# Fitting a nanobody to a Kocuria DUF6578 protein

A tryptophan on a helix, with glutamates for neighbours, is the landmark of this site on the DUF6578 domain-containing protein from Kocuria. All the structures and outcomes here are computed predictions, and none has been measured.

Target sequence: MEIFPGRRGRAHLSSWEQECCGSALRADETALVTLQSAPTMDEDLSGAPVDWLLVLHEDDGPGMPPAHRALVRVERVQEVRLLWQQVSADGVAWAVVPGSARLDDSGAMPGREELAGQEGGVDGWIVDLVILEDLGPQRW

Starting nanobody (VHH): QLQLVESGGGLVQAGGSMRLSCAASRNITNDILGWHRQAPGKQRELVAKIKLGATLYADSVKGRFTISRDNTKNTVYLQMNSLKVEDTAVYYCAAFDLDTRILYWGQGTQVTVSS

Modelled complex:
């Protein structure tokens, strides 16, 4: 995990996680976040190469790197929208259309309360950030 | 291909409890699993999600609902306590297969909470 003051990078957060439990983040603000290394993030899902995952809860599965709490400056927020295609005749199976990710600069990632009042269609977010301070391993 | 079959829904009085089950046709240990719900005239919304040991809950159900799983039975559960009339909805099981990147849905089970 390369977390050190002045380190720039990108983080991804899925809409499922933000809709549940996420706080708002805005460009040009300082925030406390929890980051996990993302060495094999599928770019068809994230829409761009990323360095980290933003995590909101413990994930202790096989191969998951440790999470670190960090103070960051948020530089950019983009929405990720994916196209989904039906891949079964009965409509119960859906796949992301490869290469379909669209990134739109939004300036902010709404918190869960604001998202509950909005139409869907956002599948995730990309957050560009600068590490200000590594606060050490996230304790759950 | 993955099949998901929900069961356990029905009619329950407000304040009551109910447990939903979702049986999967294969091992789901590494899938992202969730429960969503859709009330009449409303959009489908996330209720709970589980990946390995990590869980997420919608604020509206936090403290009342618990997602869990039994990998030996290929089954995911939603324990619903302190049920409210606004919990009335069709509940859907979902699984995201990380290897194939396919999202699977069950057909849904109706939960009706009466006052």
């Amino acid at each position: 995990m390369e977390i050190f003051p002045g380190r720039r990078g990108r983080a991804h957060l899925s809409s499922w996680e933000q809709e549940c439990c996420g706080s708002a983040l805005r460009a040009d603000e300082t925030a406390l976040v929890t980051l996990q290394s993302a060495p094999t993030m599928d770019e068809d899902l994230s829409g761009a190469p990323v360095d980290w995952l933003l995590v909101l809860h413990e994930d202790d599965g096989p191969g998951m790197p440790p999470a670190h709490r960090a103070l960051v400056r948020v530089e950019r927020v983009q929405e990720v929208r994916l196209l989904w295609q039906q891949v079964s005749a009965d409509g119960v199976a859906w796949a992301v259309v490869p290469g379909s990710a669209r990134l739109d600069d939004s300036g902010a990632m709404p918190g869960r309360e604001e998202l509950a009042g909005q139409e869907g269609g956002v599948d995730g977010w990309i957050v560009d950030l600068v590490i200000l301070e590594d606060l050490g391993p996230q304790r759950w | 291909q993955l099949q998901l079959v929900e069961s356990g829904g029905g009619l329950v009085q407000a304040g009551g409890s109910m447990r939903l089950s979702c049986a999967a046709s294969r091992n789901i240990t590494n899938d992202i699993l969730g429960w969503h719900r859709q009330a009449p005239g409303k959009q489908r919304e996330l209720v709970a999600k589980i990946k390995l040991g990590a869980t997420l809950y919608a604020d509206s159900v936090k403290g009342r609902f618990t997602i869990s799983r039994d990998n030996t039975k290929n089954t995911v559960y939603l324990q619903m306590n302190s049920l409210k009339v606004e919990d009335t909805a069709v509940y859907y099981c979902a699984a995201f297969d990380l290897d194939t990147r396919i999202l699977y849905w069950g057909q849904g089970t109706q939960v009706t909470v009466s006052s």

Numbering runs sequentially along each chain, with no antibody scheme. At the start, that tryptophan, target Trp16, meets binder Ile32, Leu46, Lys49 and Leu103. CDR2 faces the loop around target His57 and Asp59, while CDR3 runs beside the strand carrying target Trp94. Each round mutates the best design so far, the current lead, and is judged against it.

## CDR2 and the CDR3 strand contact

Round 1 pairs A54L with I102L, probably making a worse binder. Binder Ala54 originally rests against target Asp59, and binder Ile102 against target Val87 and Ala93. The variant cannot be placed reliably on the target, so there are no new contacts to show whether the extra bulk or the altered branching is responsible. The starting design remains the current lead.

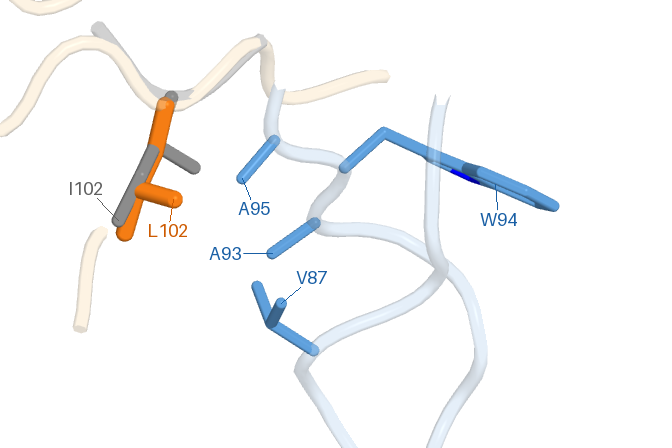
I102L beside target Val87, Ala93, Trp94 and Ala95, with the old side chain gray, the new one orange and target residues blue. Each close-up shows one of several predicted models, with close polar atoms joined by dashes; only those that persist from model to model count as bonds in the text.

In round 2, the binder bearing G53Y and I102S is predicted to stick less well than the current lead. Binder Gly53 has no consistent target partner, and serine at 102 removes much of the hydrocarbon facing target Val87 and Ala93. That could be costly, but the variant has no dependable pose and neither mutation is tested alone. Both are dropped.

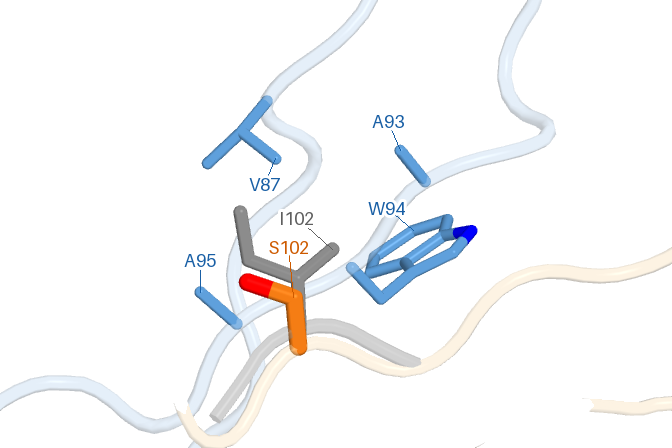
I102S, with the variant laid onto the earlier design's pose, near target Val87, Ala93, Trp94 and Ala95.

Round 3 tries K51Y, which lowers predicted affinity relative to the current lead. Binder Lys51 only grazes target Asp59, and the modelled position of the tyrosine variant is too uncertain to interpret. A positive charge may be useful near this acidic surface even without close contact. Lysine stays.

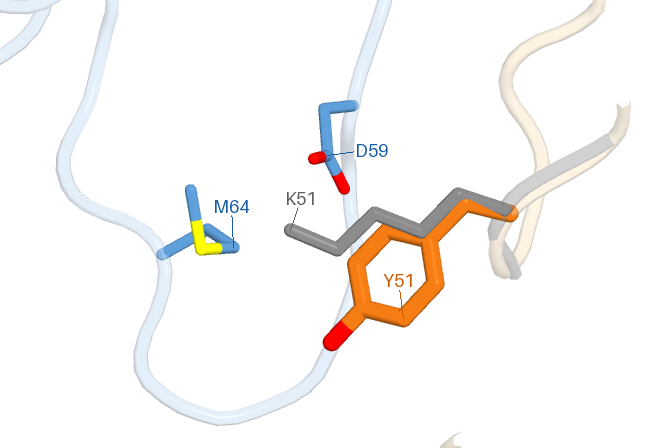
K51Y, with the variant laid onto the earlier design's pose, near target Asp59 and Met64.

## Around target Trp16

With K49Y in round 4, the binder's hold is expected to tighten. Lysine at this CDR2 position lies against target Trp16, whereas tyrosine reaches both Trp16 and Glu17. A broad aromatic ring plausibly covers the tryptophan better than a thin, flexible chain does.

Elsewhere, binder Arg101 gains packing with target Asp44 and Val96 and a backbone hydrogen bond to Val96, while binder Leu103 comes off target Trp16. The K49Y design becomes the current lead.

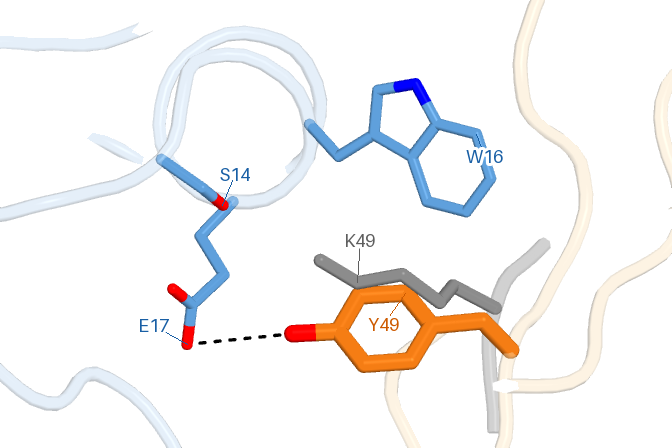
K49Y with target Ser14, Trp16 and Glu17.

The round 5 variant, K51G plus L103M, is predicted to bind far less strongly. Glycine at 51 gives up the charge and the faint contact with target Asp59. In CDR3, methionine keeps the backbone hydrogen bond to target Trp94, but leans on target Trp16 where leucine meets Trp84. A floppier CDR2, the missing charge or the lost Trp84 contact could each contribute, and neither mutation is kept.

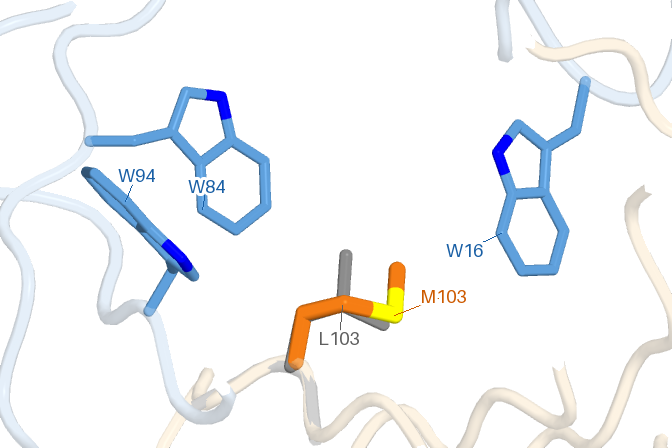
L103M among target Trp16, Trp84 and Trp94.

Round 6 brings I32M, which roughly matches the current lead in the predictions. By now this CDR1 position only brushes target Trp16, and methinone does the same. Binder Leu103 regains its contact with that tryptophan, with no evident benefit. Ile32 stays.

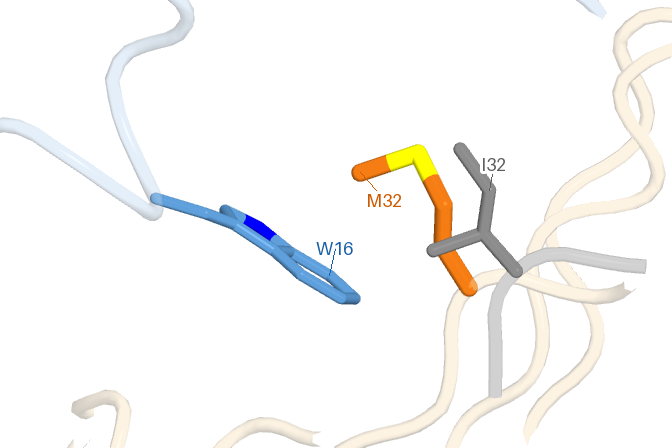
I32M next to target Trp16.

## CDR2 against target Cys20 and His57

Round 7 is L56P, probably a better binder by computation. Binder Leu56 spreads over target Glu17, Cys20, Cys21 and His57, while proline touches only Cys20 and His57. However, binder Tyr49 now reaches target Cys20, and binder Lys51 forms a salt bridge with target Glu17. The compact, rigid proline may set the local backbone and give its neighbours room to engage. L56P joins K49Y in the current lead.

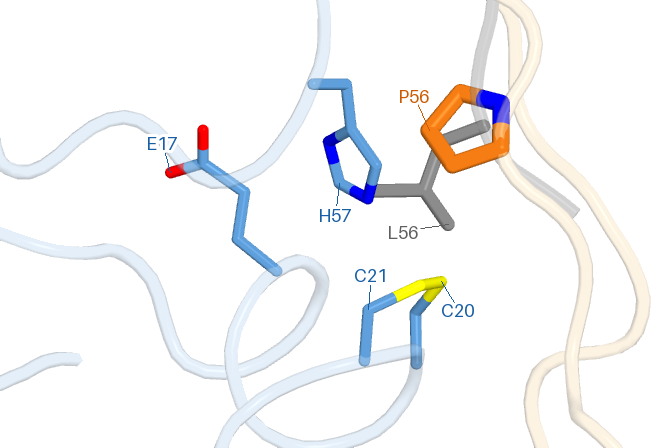
L56P with target Glu17, Cys20, Cys21 and His57.

In round 8, the binder carrying Y49P is modelled as sticking worse than the current lead. Proline retains target Cys20 but gives up Trp16 and Glu17, and binder Leu52 loses its packing against target Asp59 and Met64. The likely cost is the missing aromatic surface, perhaps compounded by a backbone constraint that does not suit this position. Tyr49 is retained.

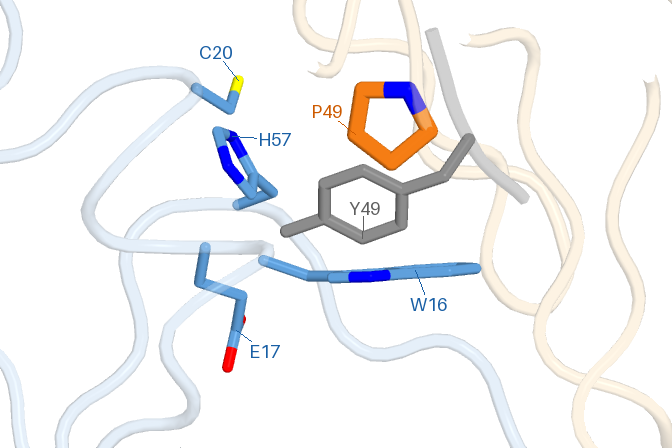
Y49P with target Trp16, Glu17, Cys20 and His57.

Taking the current lead as the baseline, P56S in round 9 lowers computed affinity. Serine still lies against target His57 and even hydrogen-bonds to it, but no longer meets Cys20. A new hydrogen bond often just replaces one with water, and here it apparently fails to repay the loss of proline's rigidity and nonpolar contact. Pro56 stays.

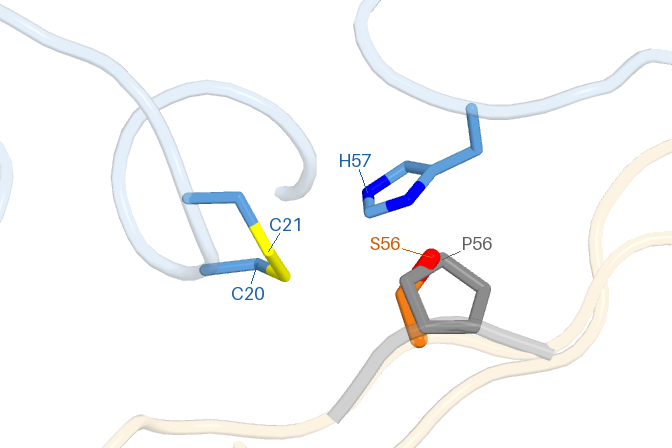
P56S beside target Cys20, Cys21 and His57.

## CDR3 at target Asp42 and Asp44

With R101K in round 10, the binder's grip is expected to stay about the same. Binder Arg101 lies across target Asp42, Asp44, Leu45 and Val96, forming salt bridges with the aspartates and a backbone hydrogen bond with Val96. Lysine preserves all of this except the Asp44 salt bridge, which suggests that this bridge is dispensable. The current lead keeps arginine.

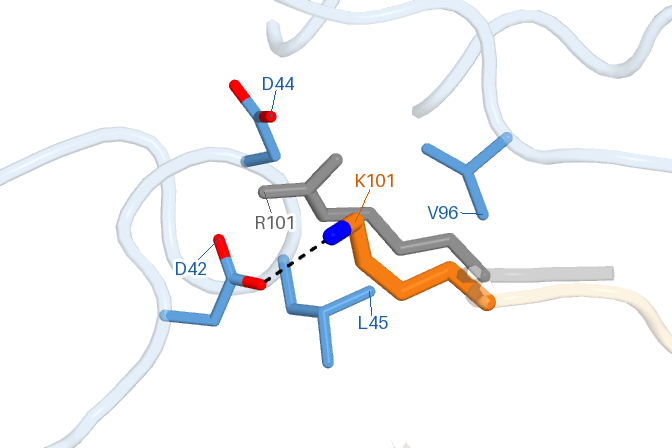
R101K with target Asp42, Asp44, Leu45 and Val96.

The R101Y variant of round 11 is predicted to bind about as strongly as the current lead. Tyrosine forms no salt bridge, but it hydrogen-bonds to target Asp42, rests on Asp42, Leu45 and Val96, and keeps the backbone bond. Binder Leu46 also picks up a backbone hydrogen bond to target Glu19.

Since arginine, lysine and tyrosine fare alike, their shared packing and backbone pairing probably matter more than charge. Arg101 remains in place.

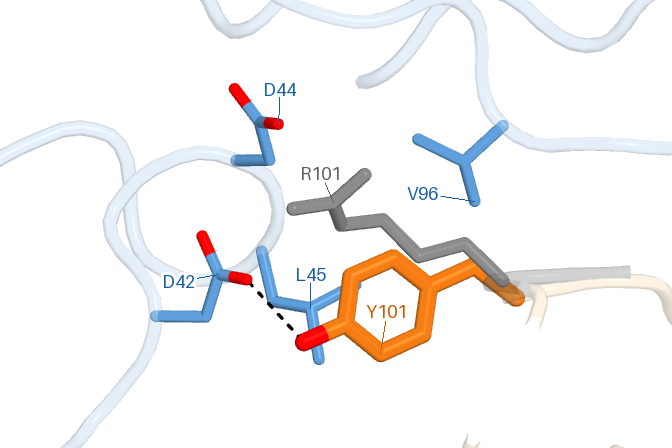
R101Y with target Asp42, Asp44, Leu45 and Val96.

## The acidic loop and the tryptophan patches

Round 12 combines N30D and L52S, and the pair outperforms the current lead in the predictions. Position 30 in CDR1 has no lasting target contact as either residue. In CDR2, Leu52 sits against target Asp59 and Met64, whereas serine hydrogen-bonds to that aspartate. A small hydroxyl seems a better neighbour for a carboxylate than a greasy side chain, but an indirect effect of N30D cannot be excluded. Both mutations enter the current lead.

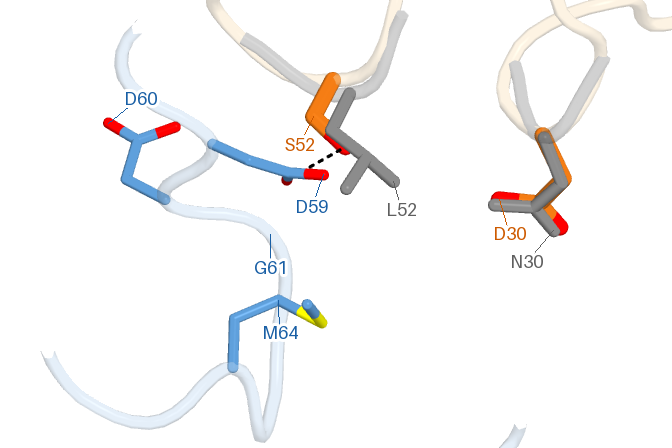
L52S and N30D, with target Asp59, Asp60, Gly61 and Met64.

Round 13 makes the reversion Y49K, giving what is predicted to be a far worse binder. Lysine still touches target Trp16 and forms a salt bridge with Glu19, but lacks tyrosine's contacts with Glu17 and Cys20.

The whole binder also shifts. Its framework residues His36 and Leu46 leave target Trp16 as its Lys51 moves in, its Ala54 meets target His57, and its Pro56 trades His57 for Cys20. Together with rounds 4 and 8, this suggests that tyrosine seats the surrounding interface in a way a salt bridge cannot replace. Tyr49 stays.

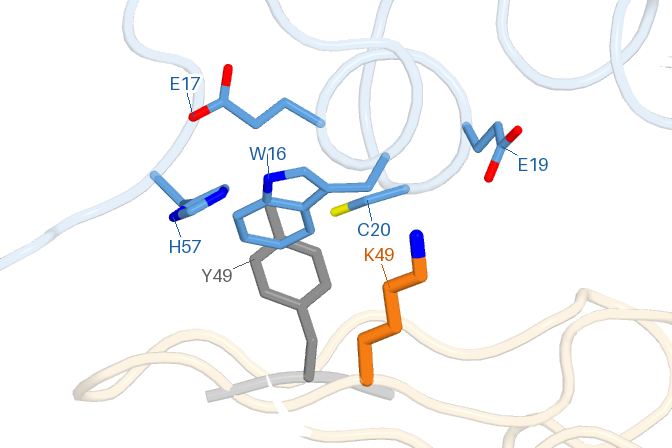
Y49K with target Trp16, Glu17, Glu19, Cys20 and His57.

In round 14, S52G with F96E sharply lowers predicted affinity from that of the current lead. Glycine loses serine's hydrogen bond and merely skims target Asp59 and Asp60. In CDR3, Phe96 nestles against target Leu45 and Trp84, but glutamate finds no stable partner. Binder Arg101 also loses its packing with target Asp42 and Asp44 and its Asp42 salt bridge.

A carboxylate looks ill suited to a hydrophobic patch bordered by acids, although the damage cannot be assigned to either mutation alone. Both are discarded.

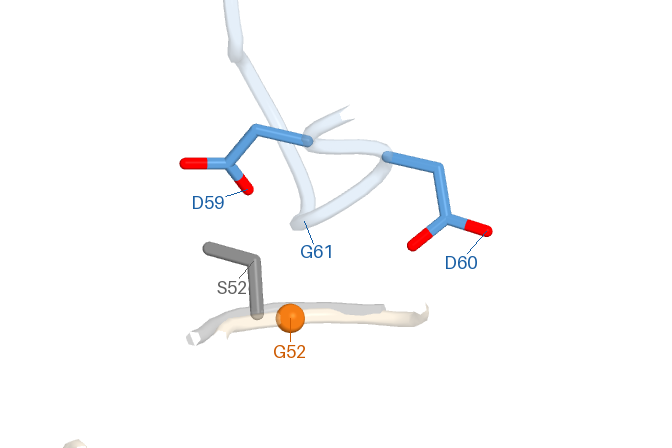
S52G beside target Asp59, Asp60 and Gly61.

## The base of CDR3

With A94V in round 15, the modelled hold on the target is essentially unchanged. Binder Ala94 is at the very fringe of target Trp16, and valine, though larger, makes no consistent contact. The added hydrophobic bulk seems to go unused, and alanine stays.

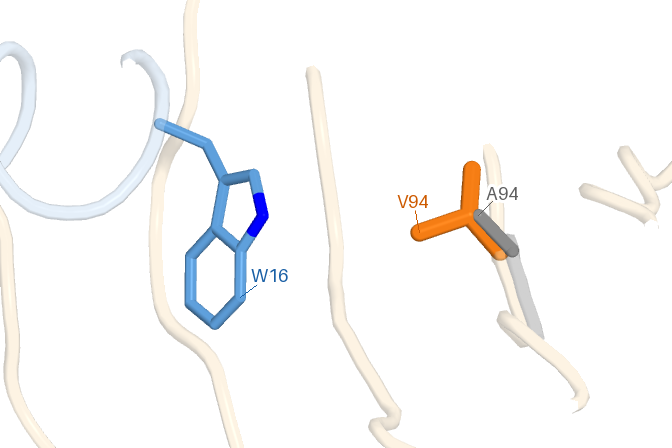
A94V near target Trp16.

The A94T variant of round 16 is expected to bind about as strongly as the current lead. Threonine also lacks a steady target partner, and binder His36 and Leu103 lose their contacts with target Trp16. The contacts do not explain why those losses carry no clear penalty. The current lead is unchanged.

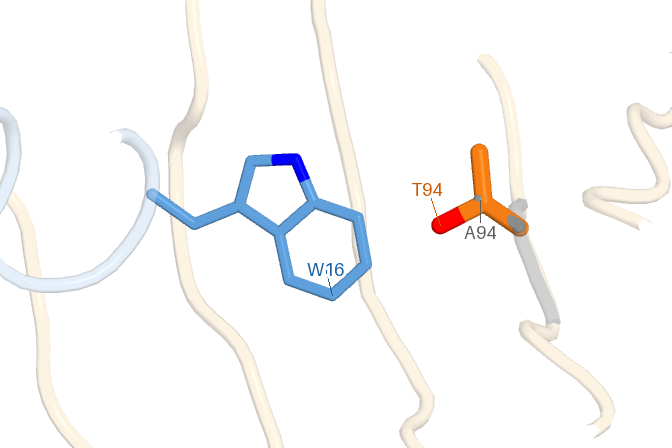
A94T near target Trp16.

## The whole interface

The best design overall is the one from round 12, carrying N30D, K49Y, L52S and L56P. It is predicted to bind far better than the starting nanobody, and its interface is modelled with confidence.

Final sequence: QLQLVESGGGLVQAGGSMRLSCAASRNITDDILGWHRQAPGKQRELVAYIKSGATPYADSVKGRFTISRDNTKNTVYLQMNSLKVEDTAVYYCAAFDLDTRILYWGQGTQVTVSS

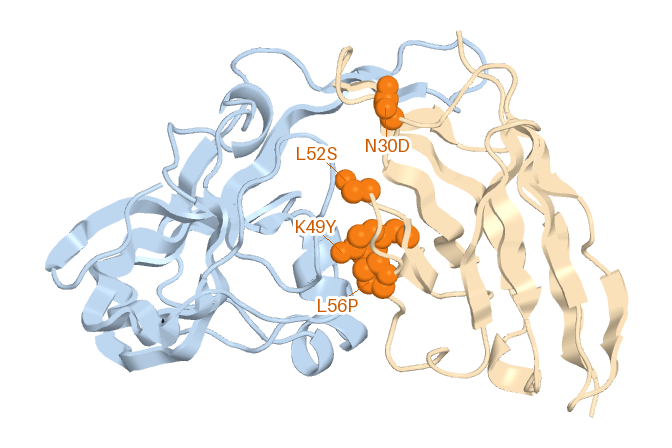
The final complex, with the target pale blue, the binder pale orange and the side chains that differ from the start as orange spheres.

So what does this target want? The predictions most clearly favor tyrosine at binder position 49, spanning target Trp16, Glu17 and Cys20, with binder Ile32, His36, Leu46 and Leu103 also gathered around the tryptophan. In the rest of CDR2 they favor a compact proline at 56 against target His57, and lysine at 51 within reach of target Glu17. Serine at 52, bonding to target Asp59, is supported only in company with N30D.

Along CDR3 and just beyond it, the favored design pairs the backbone of binder residues 101, 103 and 105 with target Val96, Trp94 and Val92. It keeps hydrophobic side chains at binder 96, 102 and 103, though the evidence for each comes from paired mutations. Position 101 accepts arginine, lysine or tyrosine, and the modest swaps at 32 and 94 make little difference.

The predictions argue against lysine or proline at 49, tyrosine at 51, and leucine or serine at 56. More tentatively, they disfavor glycine at 51 or 52 and an acid at 96. They also warn against trading a well-seated ring for a new hydrogen bond or salt bridge, as happens at binder positions 56 and 49.